# Fitting a minibinder to the antitoxin HicB

A surface that mixes charged, oily and polar groups is a chemical puzzle. Covering the oily parts releases water favorably, but covering a charge or a backbone amide is costly unless the binder offers it a new partner. This site on the antitoxin HicB has all three kinds of group, spread over strands, loops and a helix.

The target sequence: MHTYQVDVTRDGKWWMITVPELNGYIGADGAINLSTVTQARRISEVPSQAKDFICTVTDMAPSEVDLHITIYVDDIDVTDRANKLAAERQTAERHAAAAAAEAKSLARELAARGVPVRDVGEVLGVSFQRAQQLISA

The starting minibinder, 75 residues long: GVKEARERVREAVENKDFEALKDFYLSYYDMSKNGLFKNWKEERQYKKVFYEAHEGMAKIASREQYLNVLDEAHQ

Backbone model:
Amino acid sequence: MHTYQVDVTRDGKWWMITVPELNGYIGADGAINLSTVTQARRISEVPSQAKDFICTVTDMAPSEVDLHITIYVDDIDVTDRANKLAAERQTAERHAAAAAAEAKSLARELAARGVPVRDVGEVLGVSFQRAQQLISA
Amino acid sequence: GVKEARERVREAVENKDFEALKDFYLSYYDMSKNGLFKNWKEERQYKKVFYEAHEGMAKIASREQYLNVLDEAHQ
Repeated sequence: MHTYQVDVTRDGKWWMITVPELNGYIGADGAINLSTVTQARRISEVPSQAKDFICTVTDMAPSEVDLHITIYVDDIDVTDRANKLAAERQTAERHAAAAAAEAKSLARELAARGVPVRDVGEVLGVSFQRAQQLISA
Repeated sequence: GVKEARERVREAVENKDFEALKDFYLSYYDMSKNGLFKNWKEERQYKKVFYEAHEGMAKIASREQYLNVLDEAHQ
């Protein structure tokens, strides 16, 4: 198993696929490969096109090839930006979960002390039905 | 054969003969699309040469010329 770096860029309506490690690759017949670029129309085709390119140059089986794909559109590091977006969403989800847990805790503490469900809802800024759910959950 | 094709492509690159590279590149796609290779071994050998032709076109052609060839091949 060998992992190839695959650099993807956008040029016109094409996704350009560069595999730098293929430069200078020496085949079994001693021929030196200088080709490092192919292309795909749709981003979803990039993995298969890159793998086909690598297997053609190296004569490896597809099962022997892994890809590490990075994507740029002009100066935008799409892979990096997508990863940062995913991390921000995870953080937001953690904060939302913590707020929901606190709301549930407070609702139950108030209800245990005899506060009517409607008043629990008013304190928490939620509907009567939502307050009931928090107390019963 | 494949050796002769490779020599022609490499000569075309050296001479900056864009039209020769374009013709060779498109002929591969035509043969592949129509199933004209005798077997997968022959197709694979020619495909290595066609990647060389592609690299040559990308280096010699203007961006517009290059992209137009890709568009034609994709049709």

All structures and outcomes here were computed, and no binding was measured in the laboratory. Each candidate was made by mutating the running best and was then compared with it.

## The contacts with target Asp11 and Asp52

The first candidate carried L67K, in the binder's fourth helix, where Leu67 rested against target Asp11. It ranked worse. The model found no reliable placement for the binder, so the lysine's contacts could not be read. A nearby acid was evidently not reason enough to add a positive charge.

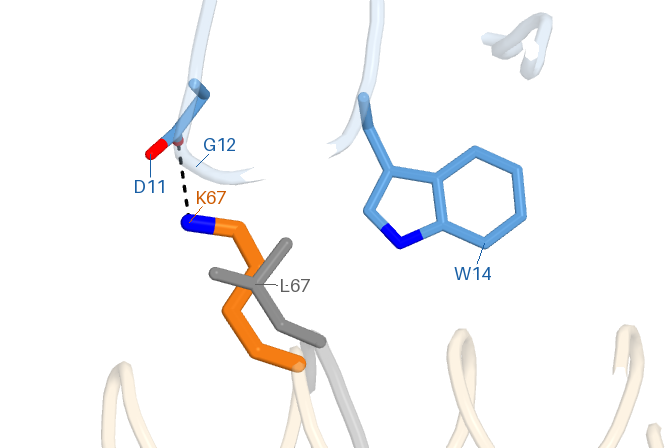
The L67K mutation near target Asp11, Gly12 and Trp14, with the old side chain in gray, the new one in orange and target residues in blue. Only one of the repeated predictions is pictured each time, with dashes for its possible hydrogen bonds; the text counts only contacts that most of the models share.

In the third helix, K47I replaced a lysine that formed a salt bridge with target Asp52 and leaned on Thr56. Predicted affinity fell, and the binding mode was again uncertain. Isoleucine cannot pair with an aspartate, which may explain the loss.

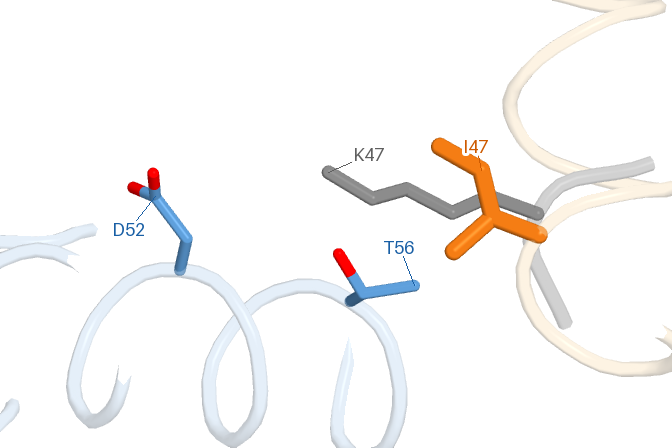
The K47I mutation beside target Asp52 and Thr56.

## The third helix, from the target's strand to its helix

Binder His54 lay against target Val37 and hydrogen-bonded to its backbone and to Gln39. With H54N, the modelled interface improved, making this the running best. Asparagine kept the hydrogen bonds but gave up the packing. Elsewhere, binder Arg10 reached target Ile32 and Leu34 and binder Tyr51 met Thr38, although binder Tyr25 lost its bond to Gln39. The smaller side chain may have let the helix settle more comfortably.

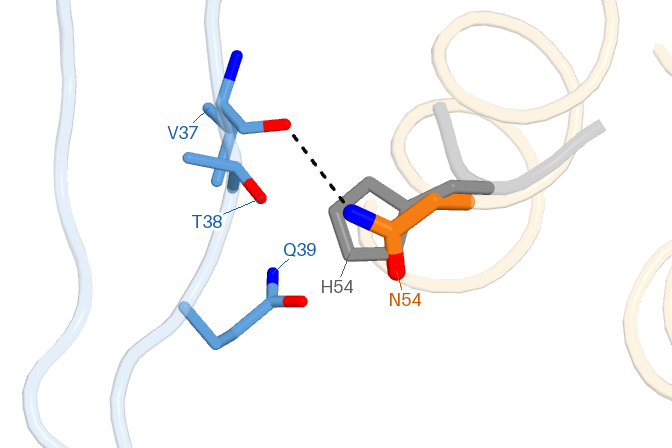
The H54N mutation facing target Val37, Thr38 and Gln39.

R44M exchanged an arginine that hydrogen-bonded to the backbone of target Cys55. The mutation was predicted to be harmless but no help, and was not kept. Methionine only grazed target Thr56, suggesting that the lost bond contributed little.

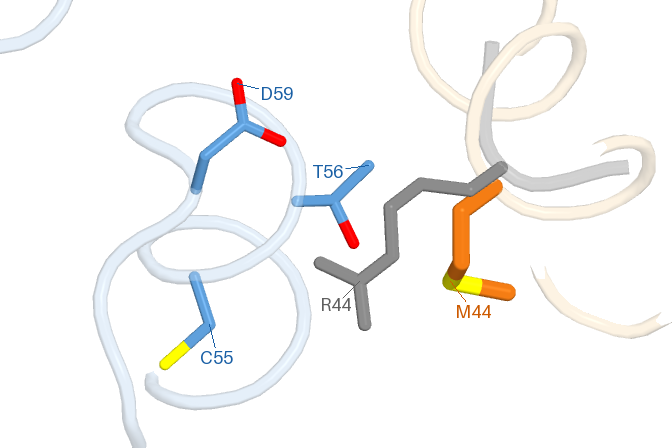
The R44M mutation near target Cys55, Thr56 and Asp59.

The next candidate combined R10H, K48S, E52D and E55W. Binder Arg10 had contacted target Ile32 and Leu34, while Lys48 lay on Thr56 and paired with Asp59. Binder Glu52 skimmed the stretch from Ile32 to Ser35, and Glu55 packed on Ser35 and Thr36, hydrogen-bonding to the latter.

The combination ranked lower. His10 kept only the Leu34 packing, Ser48 lost the salt bridge, and Trp55 covered Leu34 and Ser35 without hydrogen bonds. The binder's new Asp52 did bond to the backbone of Leu34 and Ser35. The polar losses may have outweighed that gain, but no single mutation could be blamed.

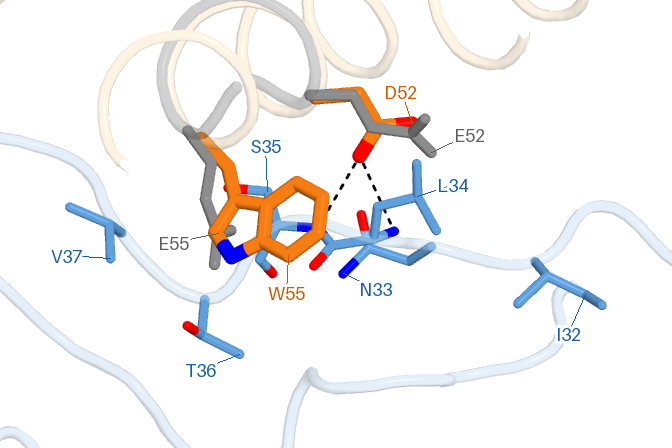
The E55W and E52D mutations along the target segment from Ile32 to Val37.

K48R changed only the lysine that touched target Thr56 and Asp59. Predicted affinity held about level, and lysine stayed. Arginine preserved those contacts and added a hydrogen bond to the Thr56 backbone, so either long, positive side chain seemed adequate.

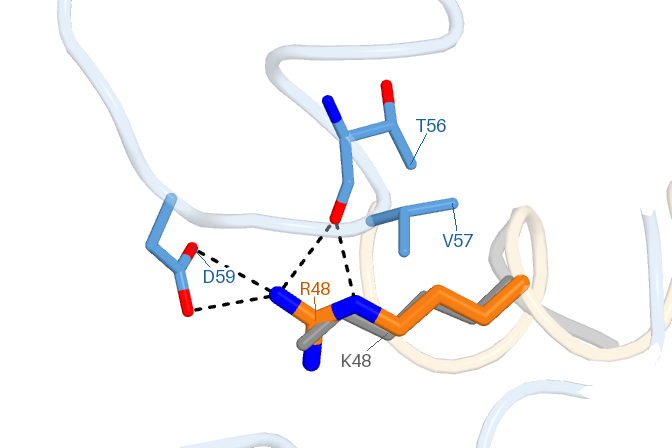
The K48R mutation beside target Thr56, Val57 and Asp59.

K47E reversed the charge of the lysine that paired with target Asp52 and rested on Thr56. This was predicted to be harmful. Glutamate still touched Thr56, but the salt bridge vanished, as did the bond from binder Arg44 to target Cys55. Together with the isoleucine result, this suggested that position 47 needed its positive charge.

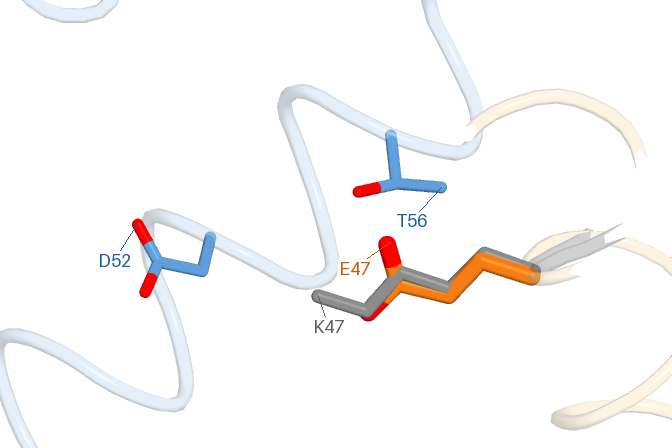
The K47E mutation next to target Asp52 and Thr56.

## The target loop at Ser35 and Thr36

E55T shortened the glutamate that packed on target Ser35 and Thr36 and bonded to the backbone and side chain of Thr36. Predicted affinity rose, and the candidate became the running best. Threonine stayed against Ser35 and hydrogen-bonded to the backbone of Thr36 and Val37. Binder Glu52 also gained a bond to the Leu34 backbone, and binder Tyr25 and Tyr51 bonded to target Gln39 and Asp52, respectively. A compact, neutral side chain probably suited this backbone better, being cheaper to strip of water than a carboxylate.

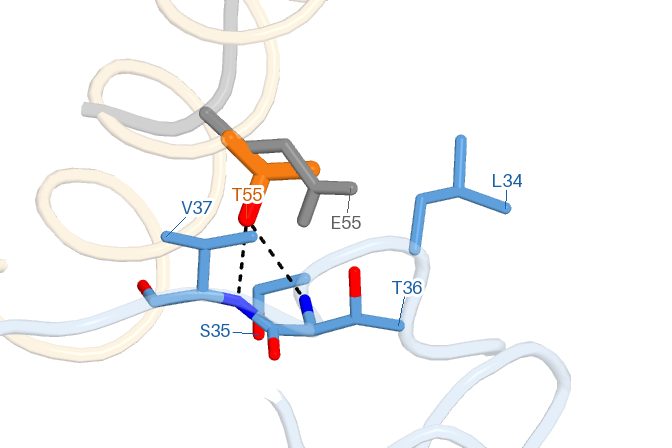
The E55T mutation against target Leu34, Ser35, Thr36 and Val37.

T55D then put an acid of similar size in place of that threonine, against the same Ser35, Thr36 and Val37. The modelled interface deteriorated sharply. Aspartate contacted the same partners, although binder Arg10 and Glu52 lost their hold on target Leu34. The likely cost was a negative charge pressed against the loop, which would make similar-looking hydrogen bonds worth much less.

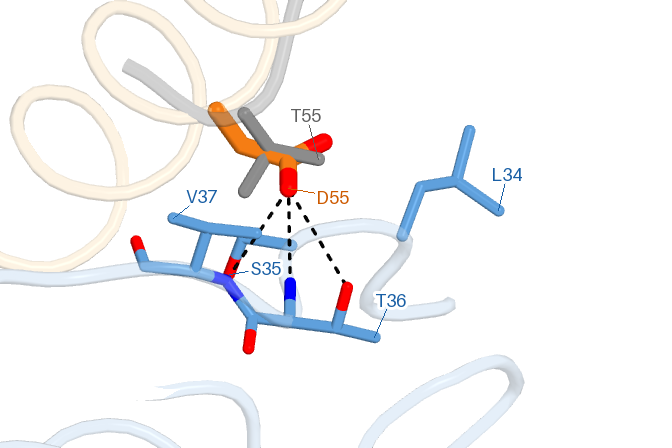
The T55D mutation beside the target residues from Leu34 to Val37.

## The fourth helix and the middle of the third

V69F enlarged a fourth-helix valine that had no lasting contact with HicB. The candidate ranked higher and took over as the running best. Phenylalanine made no steady contact either. Binder Tyr51 gained a bond to target Gln49 and binder Asp71 a salt bridge to Arg41, while some packing by binder Leu70 and His74 disappeared. These shifts did not clearly explain the result, though the ring may have steadied the binder's own fold.

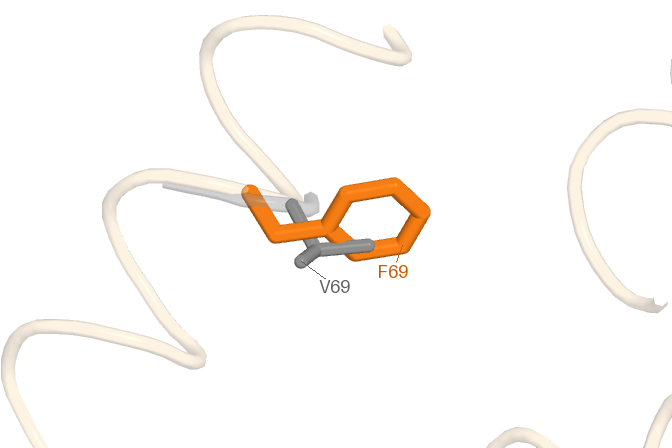
The V69F mutation, with no target residue close enough to be drawn.

R6Y, Y51L, R63K and L67F came together. Binder Arg6 had just brushed target Ala31, whereas Tyr51 packed on Thr38, Phe53 and Thr56 and hydrogen-bonded to Gln49 and Asp52. Binder Arg63 and Leu67 both lay against Asp11, the arginine forming a salt bridge.

Predicted affinity dropped. Tyr6 had no steady partner, Lys63 kept the salt bridge without the packing, and Phe67 extended onto target Trp14 and Met16. Leu51 retained only Phe53 and Thr56. Losing the tyrosine's hydrogen bonds was a plausible cause, but these mutations were not separated.

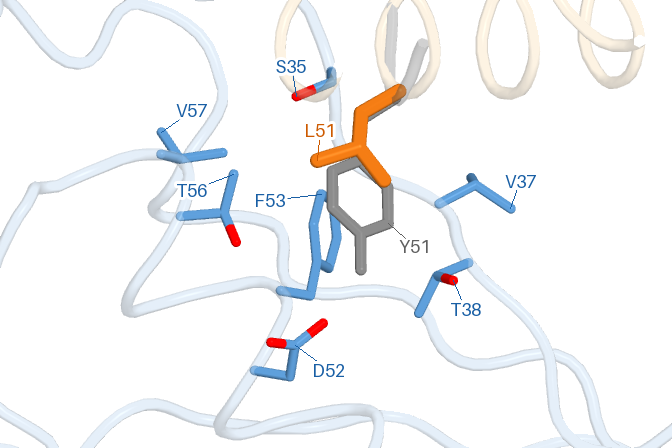
The Y51L mutation among target residues including Thr38, Asp52, Phe53 and Thr56.

T55E restored the original glutamate where threonine touched target Ser35 and the backbone of Thr36 and Val37. It ranked worse. Glutamate kept these contacts and added others with the Thr36 side chain and Val37, but binder Tyr51 and Arg44 lost their hydrogen bonds. Acids of either length thus seemed less suited to this spot than threonine.

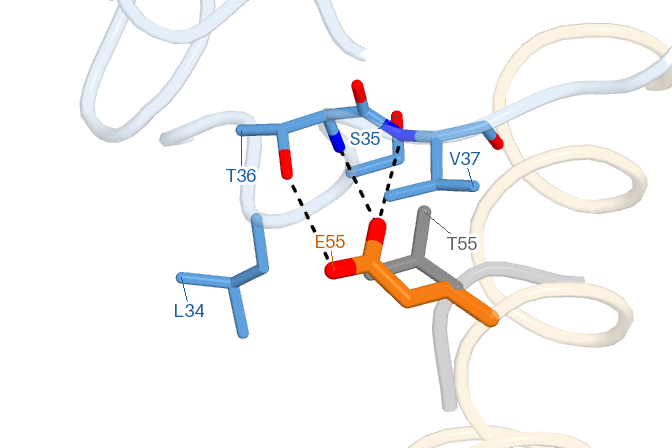
The T55E mutation facing target Leu34, Ser35, Thr36 and Val37.

With L67E, an acid replaced the leucine resting on target Asp11. The mutation was predicted to be harmful. Glutamate hydrogen-bonded to the backbone of target Gly12 but sat close to the like charge of Asp11. Repulsion probably contributed, yet lysine had also ranked lower, so the position may tolerate neither charge.

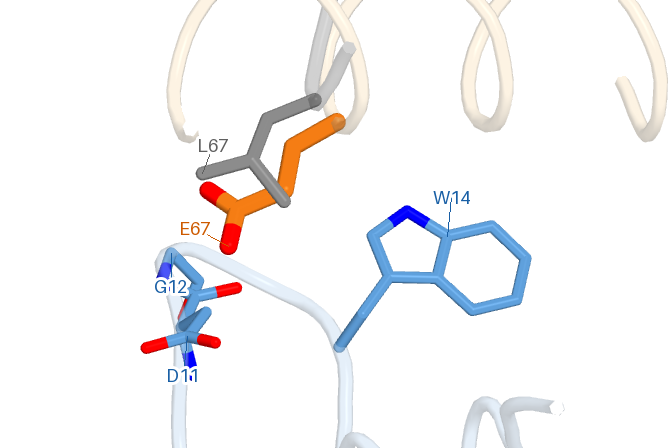
The L67E mutation near target Asp11, Gly12 and Trp14.

A58Y placed a large ring where alanine only grazed target Val37. The ranking was essentially unchanged, and alanine remained. Tyrosine packed on target Met16 and Val37, so there was apparently room for it, but filling that room brought no predicted benefit.

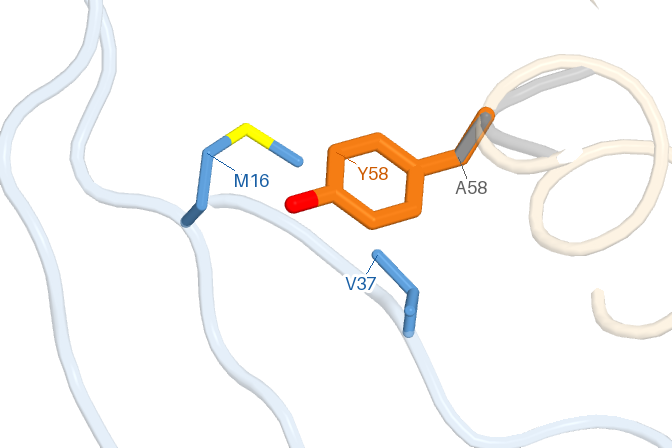
The A58Y mutation beside target Met16 and Val37.

Y51R replaced the tyrosine that packed on target Thr38, Phe53 and Thr56 and bonded to Gln49 and Asp52. Predicted affinity fell steeply. Arginine formed a salt bridge with Asp52, bonded to Thr38 and still touched Phe53, but lost Thr56 and Gln49. Its flexible, charged side chain probably could not replace a flat ring on this partly oily patch. Like leucine, it offered only part of the tyrosine's chemistry.

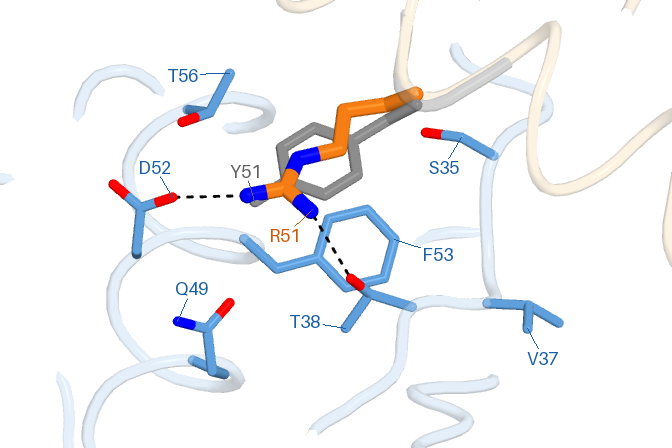
The Y51R mutation surrounded by target Thr38, Gln49, Asp52, Phe53 and Thr56.

Another candidate joined Y29L, Y66F, L67A and H74Y. Binder Tyr29 had no persistent target contact, Tyr66 packed on target Met16, Leu67 on Asp11 and His74 on Trp14.

The candidate ranked better and became the running best. Leu29 stayed clear of the target, Phe66 touched Met16 and Gln39, Ala67 only brushed Asp11 and Trp14, and Tyr74 lay on Trp14. Binder Ala58 also settled against Val37, while Tyr51 lost its bond to Gln49. Less bulk at 67, flanked by aromatic rings, may have fitted the target's strands better, but the credit belonged to the group.

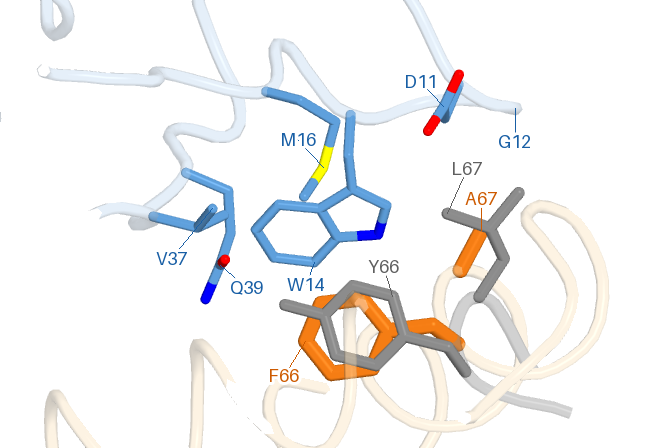
The Y66F and L67A mutations near target Asp11, Trp14, Met16 and Gln39.

## The whole interface

That last candidate was the best overall, carrying Y29L, H54N, E55T, Y66F, L67A, V69F and H74Y. It ranked far higher than the starting design, and its interface was predicted with confidence.

The final sequence: GVKEARERVREAVENKDFEALKDFYLSYLDMSKNGLFKNWKEERQYKKVFYEANTGMAKIASREQFANFLDEAYQ

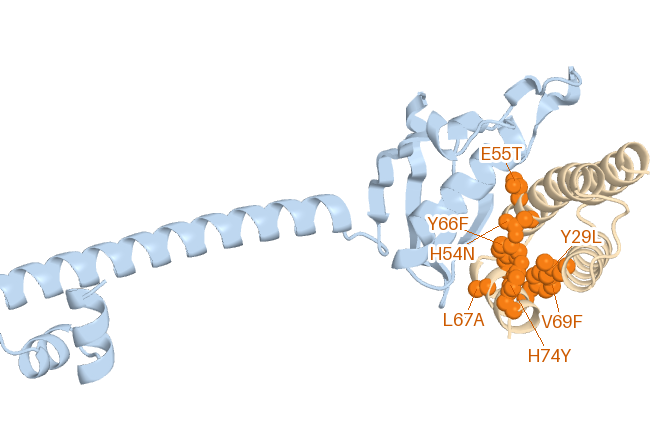
The final complex, with the target in pale blue, the binder in pale orange and side chains that differ from the start as orange spheres.

On the binder's third helix, the predictions favored Tyr51, with its ring on target Thr38, Phe53 and Thr56 and a hydrogen bond to Asp52. They favored a positive Lys47 opposite that aspartate, and accepted lysine or arginine at 48 opposite Asp59. Against the target from Ser35 to Gln39, they preferred compact, neutral hydrogen-bonding residues, namely Asn54 and Thr55.

On the fourth helix, the best model covered target Trp14 and Met16 with binder Phe66, Leu70 and Tyr74, and paired binder Arg63 with Asp11, though none of these was tested alone. Phe69 was predicted to help without steadily touching the target.

The predictions argued against acids at binder position 55, either charge at 67, removing the positive charge at 47, and trading the ring at 51 for arginine. Extra contacts at 48 and 58 earned nothing, so the chemistry of each contact appeared to matter more than how many there were.